The target is a DUF6922 domain-containing protein from the bacterial candidate phyla, and the sequence used here may be a single domain of it.

Target sequence: MNAKKKNGKSNKKKIAPIKFRRSLFWDVDPKTIDPKKHAAYLVERVVELGNDREARWLYHHYPRPLLRSVIKHSRVLHPSSRVLWNELLKK

The site combines loop residues, including Arg22, Trp26, Asp27, Val28 and Val76, with helical residues such as His38, Tyr41, Arg45 and Leu49. The binder is a 117-residue nanobody, numbered sequentially along its chain.

Starting design: EVQLVESGGGLVQPGGSLTLSCAASGFTVSSRSMAWYRQAPGKKRELVAFITDEGEPDYMDSVKGRFTISRDNAKNSVYLQMNSLRAEDTAVYYCAANIEEFTGISWGQGTLVTVSS

Modelled complex:
């Protein structure tokens, strides 16, 4: 019962090429995540719970000052995640 | 103050069963996304199961068919029924809650599950 599938292109021009795991975002509809609007949320989630591919995406997608600021001021990160990423961002 | 208190962990033989409980206070579980995570020694904390605010559950592949997440709104609690336990299920299990969209996860302090002969 498959209709011919059109390539329905999203009009979102900034969608990242990486596909995040559904398990990473169990608490929201993933389609509602805007990487600009929800940058602090994305940074916190990937830092705390992301796999290596998701972490690599994060490291290259946001400016380092933004990453450092979110990690410094986050009230939700586990200390071990904060220590790890503080070391990563020194370089 | 939001609190999540896990209980029900312990020592169990392979093939055995345990029920974990998460009692919530400071918010109502009835319309929240809730989850169970686990962390084995030397490993990163990983999602085990979640239940959406509409009551739809989902599971990591390795526990599917063996674990069941459920919610009891009258007791303001979330449960993880764990059956057919294996040694690789040994971990500290954490209850997690979505209090507000796009904020952060609230965590419990964890309950230890050891699966050993």
């Amino acid at each position: 019962m498959n209709a011919k599938k059109k390539n329905g292109k999203s009009n979102k021009k900034k969608i990242a090429p990486i596909k995040f795991r559904r398990s990473l975002f169990w608490d929201v509809d993933p389609k509602t995540i805007d990487p600009k609007k929800h940058a602090a949320y994305l940074v916190e989630r990937v830092v705390e719970l992301g796999n290596d591919r998701e972490a690599r995406w994060l490291y290259h997608h946001y400016p380092r000052p933004l990453l450092r600021s979110v990690i410094k001021h986050s009230r939700v990160l586990h200390p071990s995640s904060r220590v790890l990423w503080n070391e990563l961002l020194k370089k | 103050e939001v609190q999540l208190v896990e209980s029900g962990g312990g020592l169990v033989q392979p093939g055995g069963s345990l029920t974990l409980s998460c009692a919530a206070s400071g918010f109502t579980v009835s319309s929240r996304s809730m989850a169970w995570y686990r962390q084995a020694p030397g490993k990163k904390r990983e999602l085990v199961a979640f239940i959406t605010d509409e009551g739809e559950p989902d599971y990591m592949d390795s526990v599917k068919g063996r674990f069941t997440i459920s919610r009891d709104n009258a007791k303001n609690s979330v449960y993880l029924q764990m059956n057919s336990l294996r040694a690789e299920d040994t971990a500290v299990y954490y209850c997690a809650a979505n209090i507000e969209e796009f904020t952060g996860i609230s965590w419990g302090q964890g309950t230890l599950v050891t699966v050993s002969s």

All structures and binding outcomes below are computed, and none has been measured in an experiment. Each variant is built on the baseline, the best design up to that point, and is compared with it.

## Variant 1: T103R+G104Y

In the binder's CDR3, Thr103 grazes target Tyr41 and Gly104 just reaches target Val76. The variant performs about as well as the baseline in silico and is not kept. Tyr104 now rests against Val76, while Arg103 makes only marginal contact with target Tyr41 and Arg45. The added packing may be worth little, or may be offset by placing two arginines near each other.

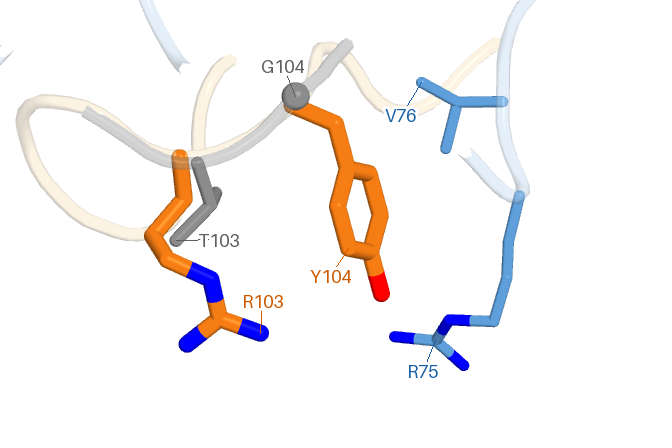
T103R+G104Y near target Arg75 and Val76, with old side chains in gray, new ones in orange and target residues in blue. Here and below, any dashes link polar atoms that lie close in one sampled model; a bond that most other predictions lack is treated as absent in the text.

## Variant 2: F50Y+A97R

Phe50 in CDR2 lies against target Arg22 and Trp26, and Ala97 in CDR3 brushes Trp26. By the model, binding is about as likely as before, so the baseline stands. Tyr50 keeps the Trp26 contact but loses Arg22, Arg97 stays peripheral, and the backbone of binder Thr103 gains a hydrogen bond to target Arg45. Retaining an aromatic ring at position 50 probably preserves the packing that matters most there.

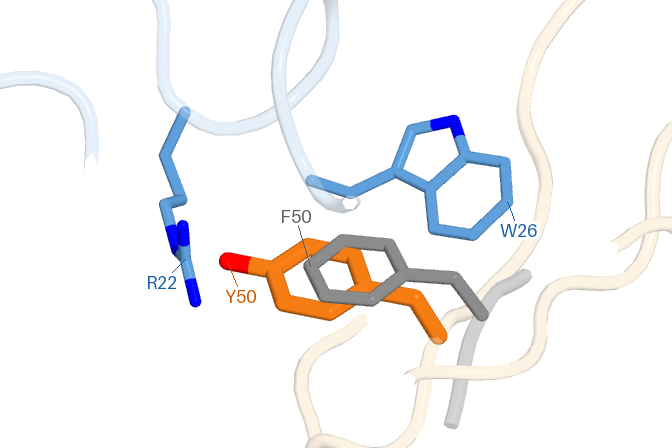
F50Y beside target Arg22 and Trp26.

## Variant 3: A35M+A97L

Two binder alanines are enlarged: Ala35 in CDR1, which packs against target Trp26, and Ala97, which only skims it. The variant underperforms by a wide margin in silico, and the model finds no reliable placement for it. Methionine may fill space that the tryptophan needs. Position 35 is the stronger suspect, since position 97 accepts a long arginine in variant 2.

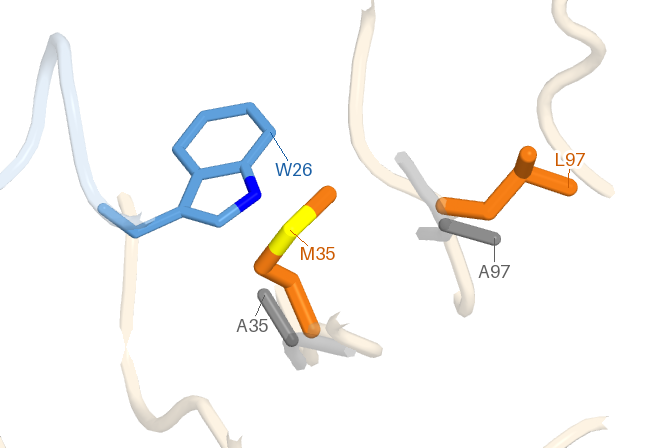
A35M+A97L around target Trp26.

## Variant 4: F102Y+I105Y

In CDR3, Phe102 sits among target Val28, Thr32, Ile33, His38 and Tyr41, while Ile105 contacts target Trp26 and Arg45. With tyrosine at both positions, the design is less likely to bind, by the model. Its bound arrangement is too uncertain to assign contacts. A hydroxyl may be costly to bury in the largely nonpolar pocket around position 102, or a ring may be too bulky at 105.

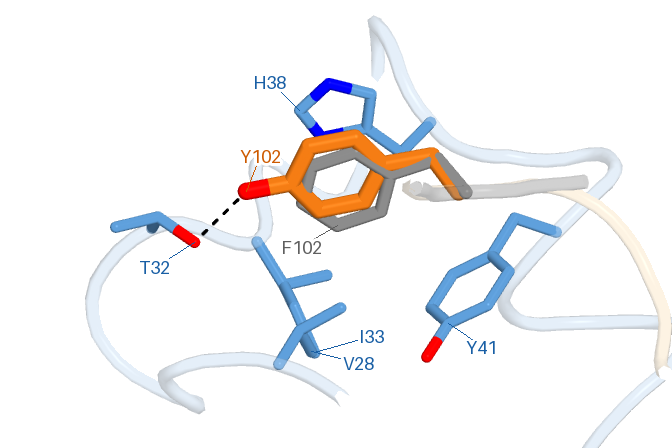
F102Y among target Val28, Thr32, Ile33, His38 and Tyr41.

## Variant 5: S33M+E101I

Ser33 in CDR1 rests against target Trp26 and Asp27, and Glu101 in CDR3 against target Val28. This pair underperforms the baseline in silico. Both new side chains keep the same partners, but binder Ala96 loses its packing against Trp26. One possibility is that the longer methionine shifts how the tryptophan sits against the binder.

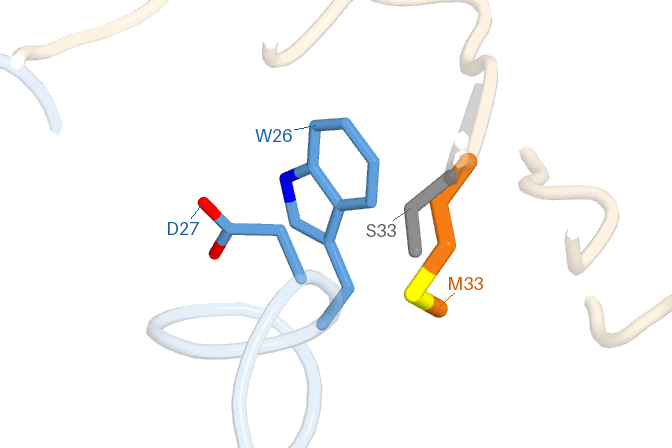
S33M next to target Trp26 and Asp27.

## Variant 6: M34Y+G104Y

Met34 in CDR1 has only glancing contact with target Trp26, as Gly104 does with target Val76. The variant outperforms the starting design in silico and becomes the baseline. Tyr104 packs against Val76, whereas Tyr34 remains at the margin of Trp26. Covering a nonpolar valine with a ring is a plausible gain, but G104Y brings no net benefit in variant 1. Either Tyr34 contributes, perhaps by shaping the binder, or Arg103 masks the benefit in that earlier pairing.

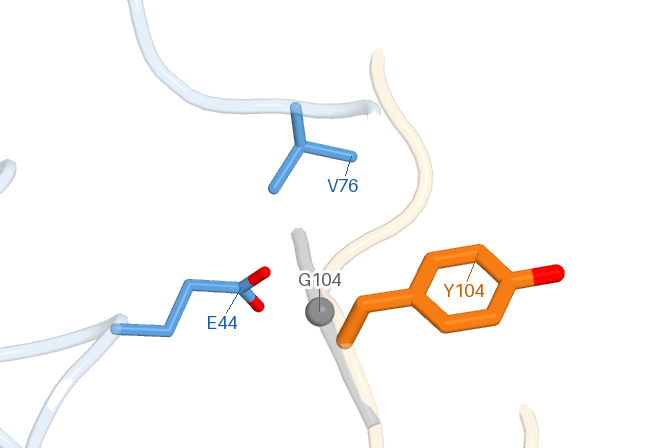
G104Y with target Glu44 and Val76.

## Variant 7: Y34M+A96P

Binder Tyr34, at the edge of target Trp26, reverts to methionine, and Ala96 in CDR3, which packs against that tryptophan, becomes proline. The model rates binding as less likely, so Tyr34 and Ala96 stay. Pro96 scarcely reaches Trp26, although binder Ser33 gains a hydrogen bond to the Trp26 backbone. Proline may distort the strand leading into CDR3, and losing Tyr34 could also contribute.

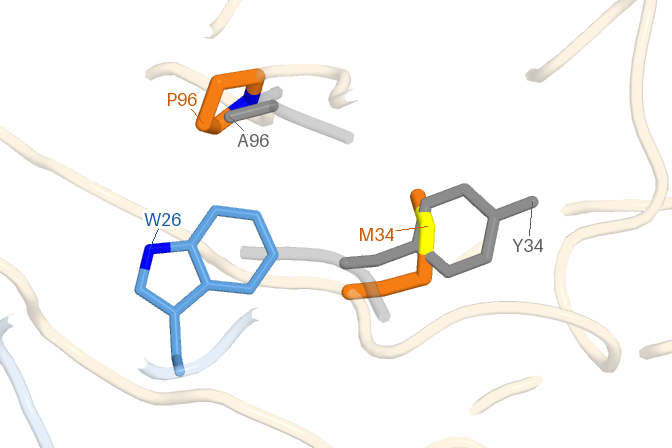
Y34M+A96P beside target Trp26.

## Variant 8: P57T+I105L

Pro57 in CDR2 has no consistent target contact, while Ile105 lies against target Trp26 and Arg45. Together the mutations make the design more likely to bind, by the model, and both are carried forward. Leu105 keeps those partners and also reaches target Asp27. Thr57 stays off the interface, but its neighbor Glu56 forms a salt bridge with target Arg22. Removing proline may free CDR2 to make this charge pair, and leucine's branching may fit better, but the two effects are not separated.

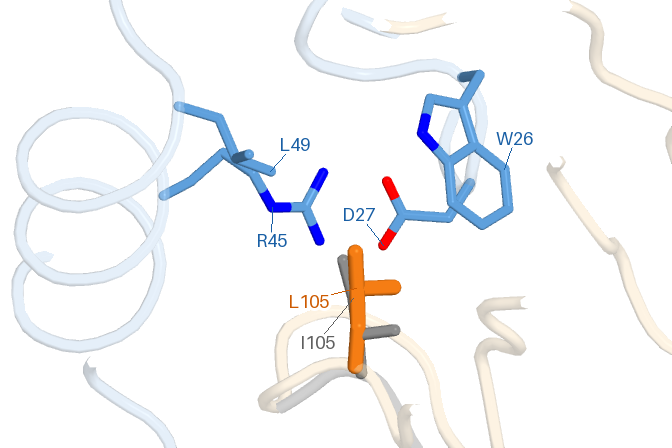
I105L among target Trp26, Asp27, Arg45 and Leu49.

## Variant 9: F50G+N98Y

Binder Phe50 contacts target Arg22 and Trp26. Asn98 in CDR3 packs against target Asp27 and hydrogen-bonds to its backbone. In silico, the variant underperforms severely, and no dependable complex emerges. Glycine removes a ring that flanks Trp26, while tyrosine puts a large ring where a compact amide meets the target loop. Either could account for the loss.

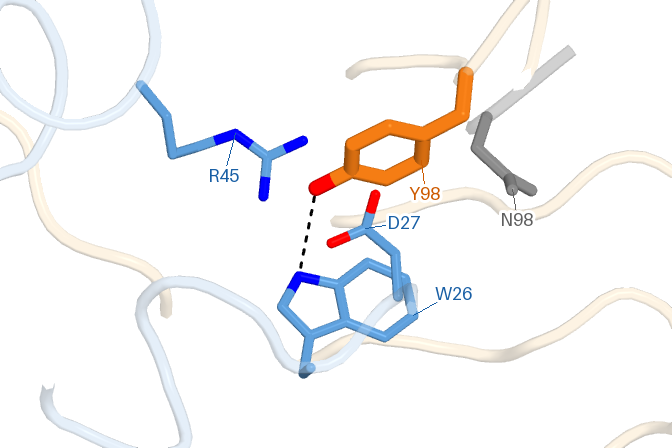
N98Y near target Trp26, Asp27 and Arg45.

## Variant 10: A96W+F102L

Binder Ala96 adjoins target Trp26, and Phe102 occupies the pocket that includes target His38 and Tyr41. Binding becomes far less likely, by the model, which cannot settle on a bound position. A tryptophan at 96 probably competes for space with the target's own, and leucine may fill the pocket less fully than a flat aromatic ring.

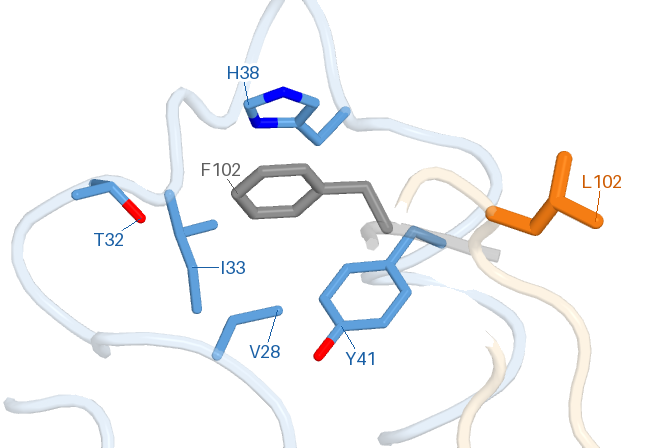
F102L, overlaid on the baseline pose, with target Val28, Thr32, Ile33, His38 and Tyr41.

## Variant 11: A35Y+E101M

The mutations replace binder Ala35, which touches target Trp26, and binder Glu101, which touches target Val28. The result greatly underperforms the baseline in silico and yields no trustworthy contacts. As in variant 3, a large side chain at position 35 accompanies the loss. This suggests crowding of Trp26, although neither variant changes that position alone.

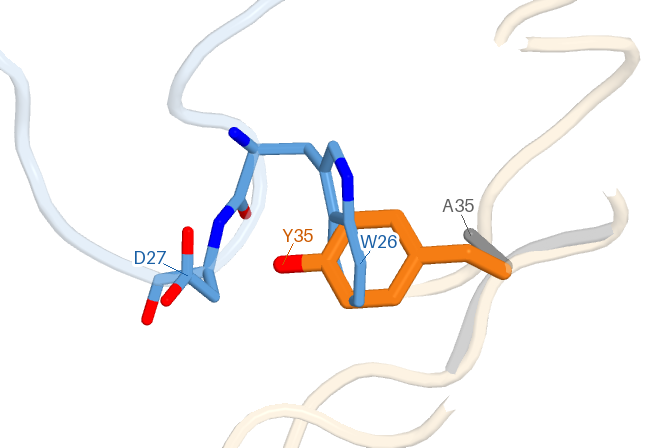
A35Y, overlaid on the baseline pose, with target Trp26 and Asp27.

## Variant 12: E100G+E101I

Of these adjacent CDR3 glutamates, Glu100 makes no lasting target contact and Glu101 leans on target Val28. The variant outperforms the baseline in silico and replaces it. Ile101 only grazes Val28. Binder Lys44 gains a hydrogen bond to the backbone of target Gly50, while binder Asn98 loses its bond to the backbone of target Asp27. These contacts do not readily explain the gain, which might come from reduced negative charge or a more flexible loop.

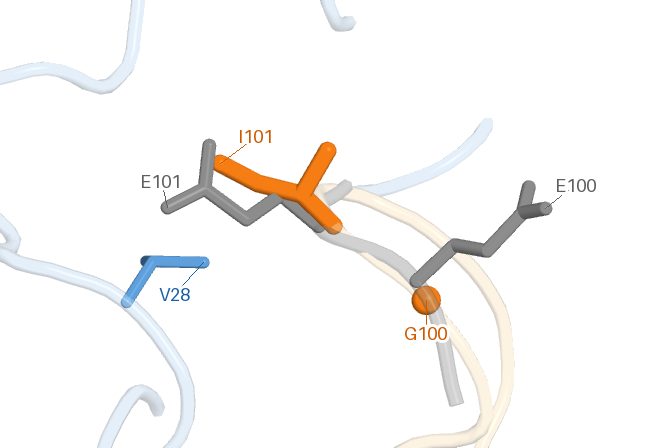
E100G+E101I near target Val28.

## Variant 13: T52W+F102V

Thr52 in CDR2 lightly touches target Arg22 and Trp26, and binder Phe102 remains in its pocket by target His38 and Tyr41. By the model, this design is much less likely to bind, and its placement on the target is unresolved. Valine is probably too short to fill the pocket, though a bulky Trp52 could also obstruct the target loop.

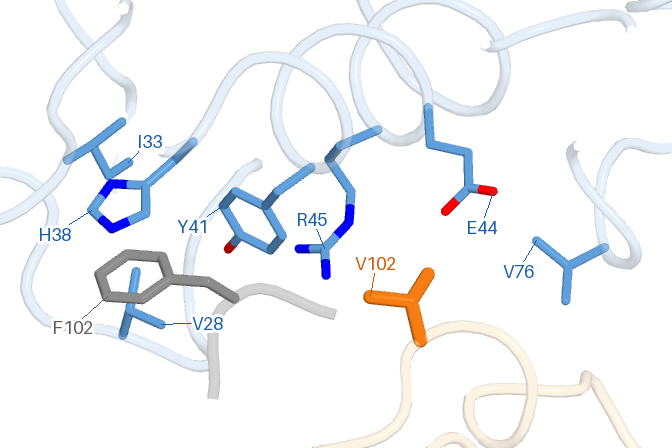
F102V, overlaid on the baseline pose, with target residues including Val28, Ile33, His38 and Tyr41.

## Variant 14: S33T+T103L

Binder Ser33 packs against target Trp26, while Thr103 skims target Asp27, Tyr41 and Arg45. The variant underperforms heavily in silico, with no well-defined complex. The size of the loss is hard to explain from such modest changes. Threonine's extra methyl may crowd Trp26, consistent with the decline when Ser33 is enlarged in variant 5, but an effect of Leu103 cannot be excluded.

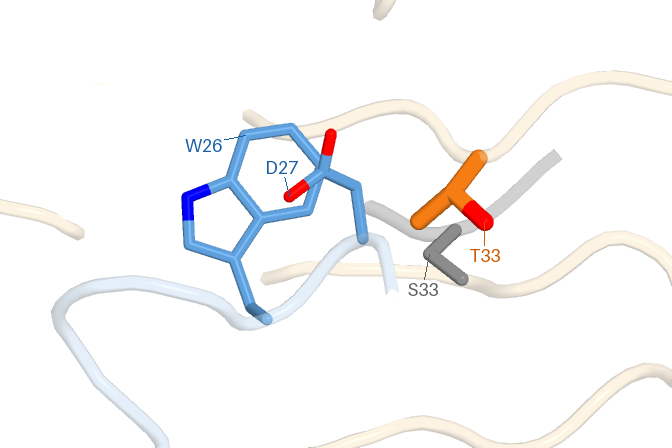
S33T beside target Trp26 and Asp27.

## Variant 15: A35D+L105I

Binder Ala35 and Leu105 both contact target Trp26, and Leu105 also meets target Arg45. The model judges the variant far less likely to bind and gives it no reliable orientation. Because earlier baselines accommodate Ile105, aspartate is the likelier cause. It would bury a charge against the tryptophan ring, in a space that already appears tight.

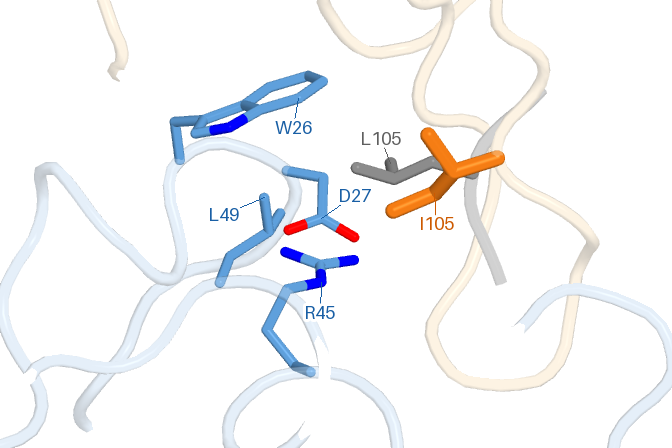
L105I, overlaid on the baseline pose, with target Trp26, Asp27, Arg45 and Leu49.

## Variant 16: E56W+A97W

Glu56 in CDR2 forms the salt bridge with target Arg22, and binder Ala97 lies at the fringe of target Trp26. The double tryptophan variant underperforms in silico. Trp56 makes only slight contact with Arg22, and Trp97 adds no real packing against Trp26. Loss of the charge pair is the simplest explanation, although bulk at position 97 may play a part.

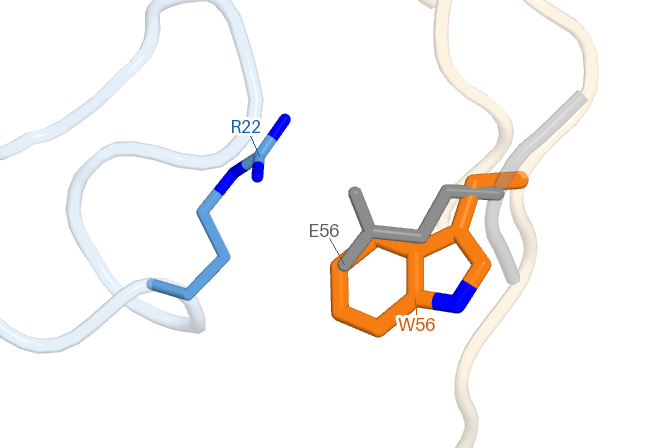
E56W next to target Arg22.

## Final design and interface preferences

The best design is variant 12, which carries M34Y+P57T+E100G+E101I+G104Y+I105L. By the model, it is far more likely to bind than the starting design, and its interface is predicted with confidence.

Final design: EVQLVESGGGLVQPGGSLTLSCAASGFTVSSRSYAWYRQAPGKKRELVAFITDEGETDYMDSVKGRFTISRDNAKNSVYLQMNSLRAEDTAVYYCAANIGIFTYLSWGQGTLVTVSS

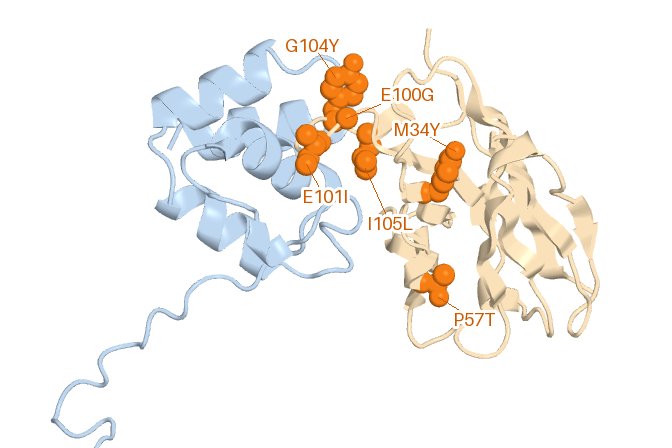
The final complex, with the target in pale blue, the binder in pale orange and side chains that differ from the start as orange spheres.

The predictions favor a binder that surrounds target Trp26 while leaving it room. Small side chains at binder positions 33, 35 and 96 line that space. Tyr37, Phe50 and Leu105 supply the larger aromatic and aliphatic surfaces, and Tyr37 adds a hydrogen bond. The second apparent anchor is Phe102, set among target Val28, Thr32, Ile33, His38 and Tyr41. Every variant that replaces it fares worse, though always alongside another mutation.

Around these anchors, the favored design pairs an acidic residue at 56 with target Arg22, a compact Asn98 with target Asp27, and a ring at 104 with target Val76. The framework also takes part, although no variant tests it: binder Lys44 hydrogen-bonds to the backbone of target Gly50, binder Arg45 forms a salt bridge with target Glu48, and binder Leu47 and Trp107 contact target Ser23 and Leu49, respectively. Tyr34, Thr57, Gly100 and Ile101 accompany predicted gains with little direct contact, so any benefit from them is probably indirect.

Because the mutations come in pairs, the preferences at single positions remain inferences. On that basis, the predictions argue against bulk or charge at 35, larger residues at 33, proline or tryptophan at 96, and a large ring at 98 or 105. They also favor keeping an aromatic ring at 50, the glutamate at 56 and the phenylalanine at 102.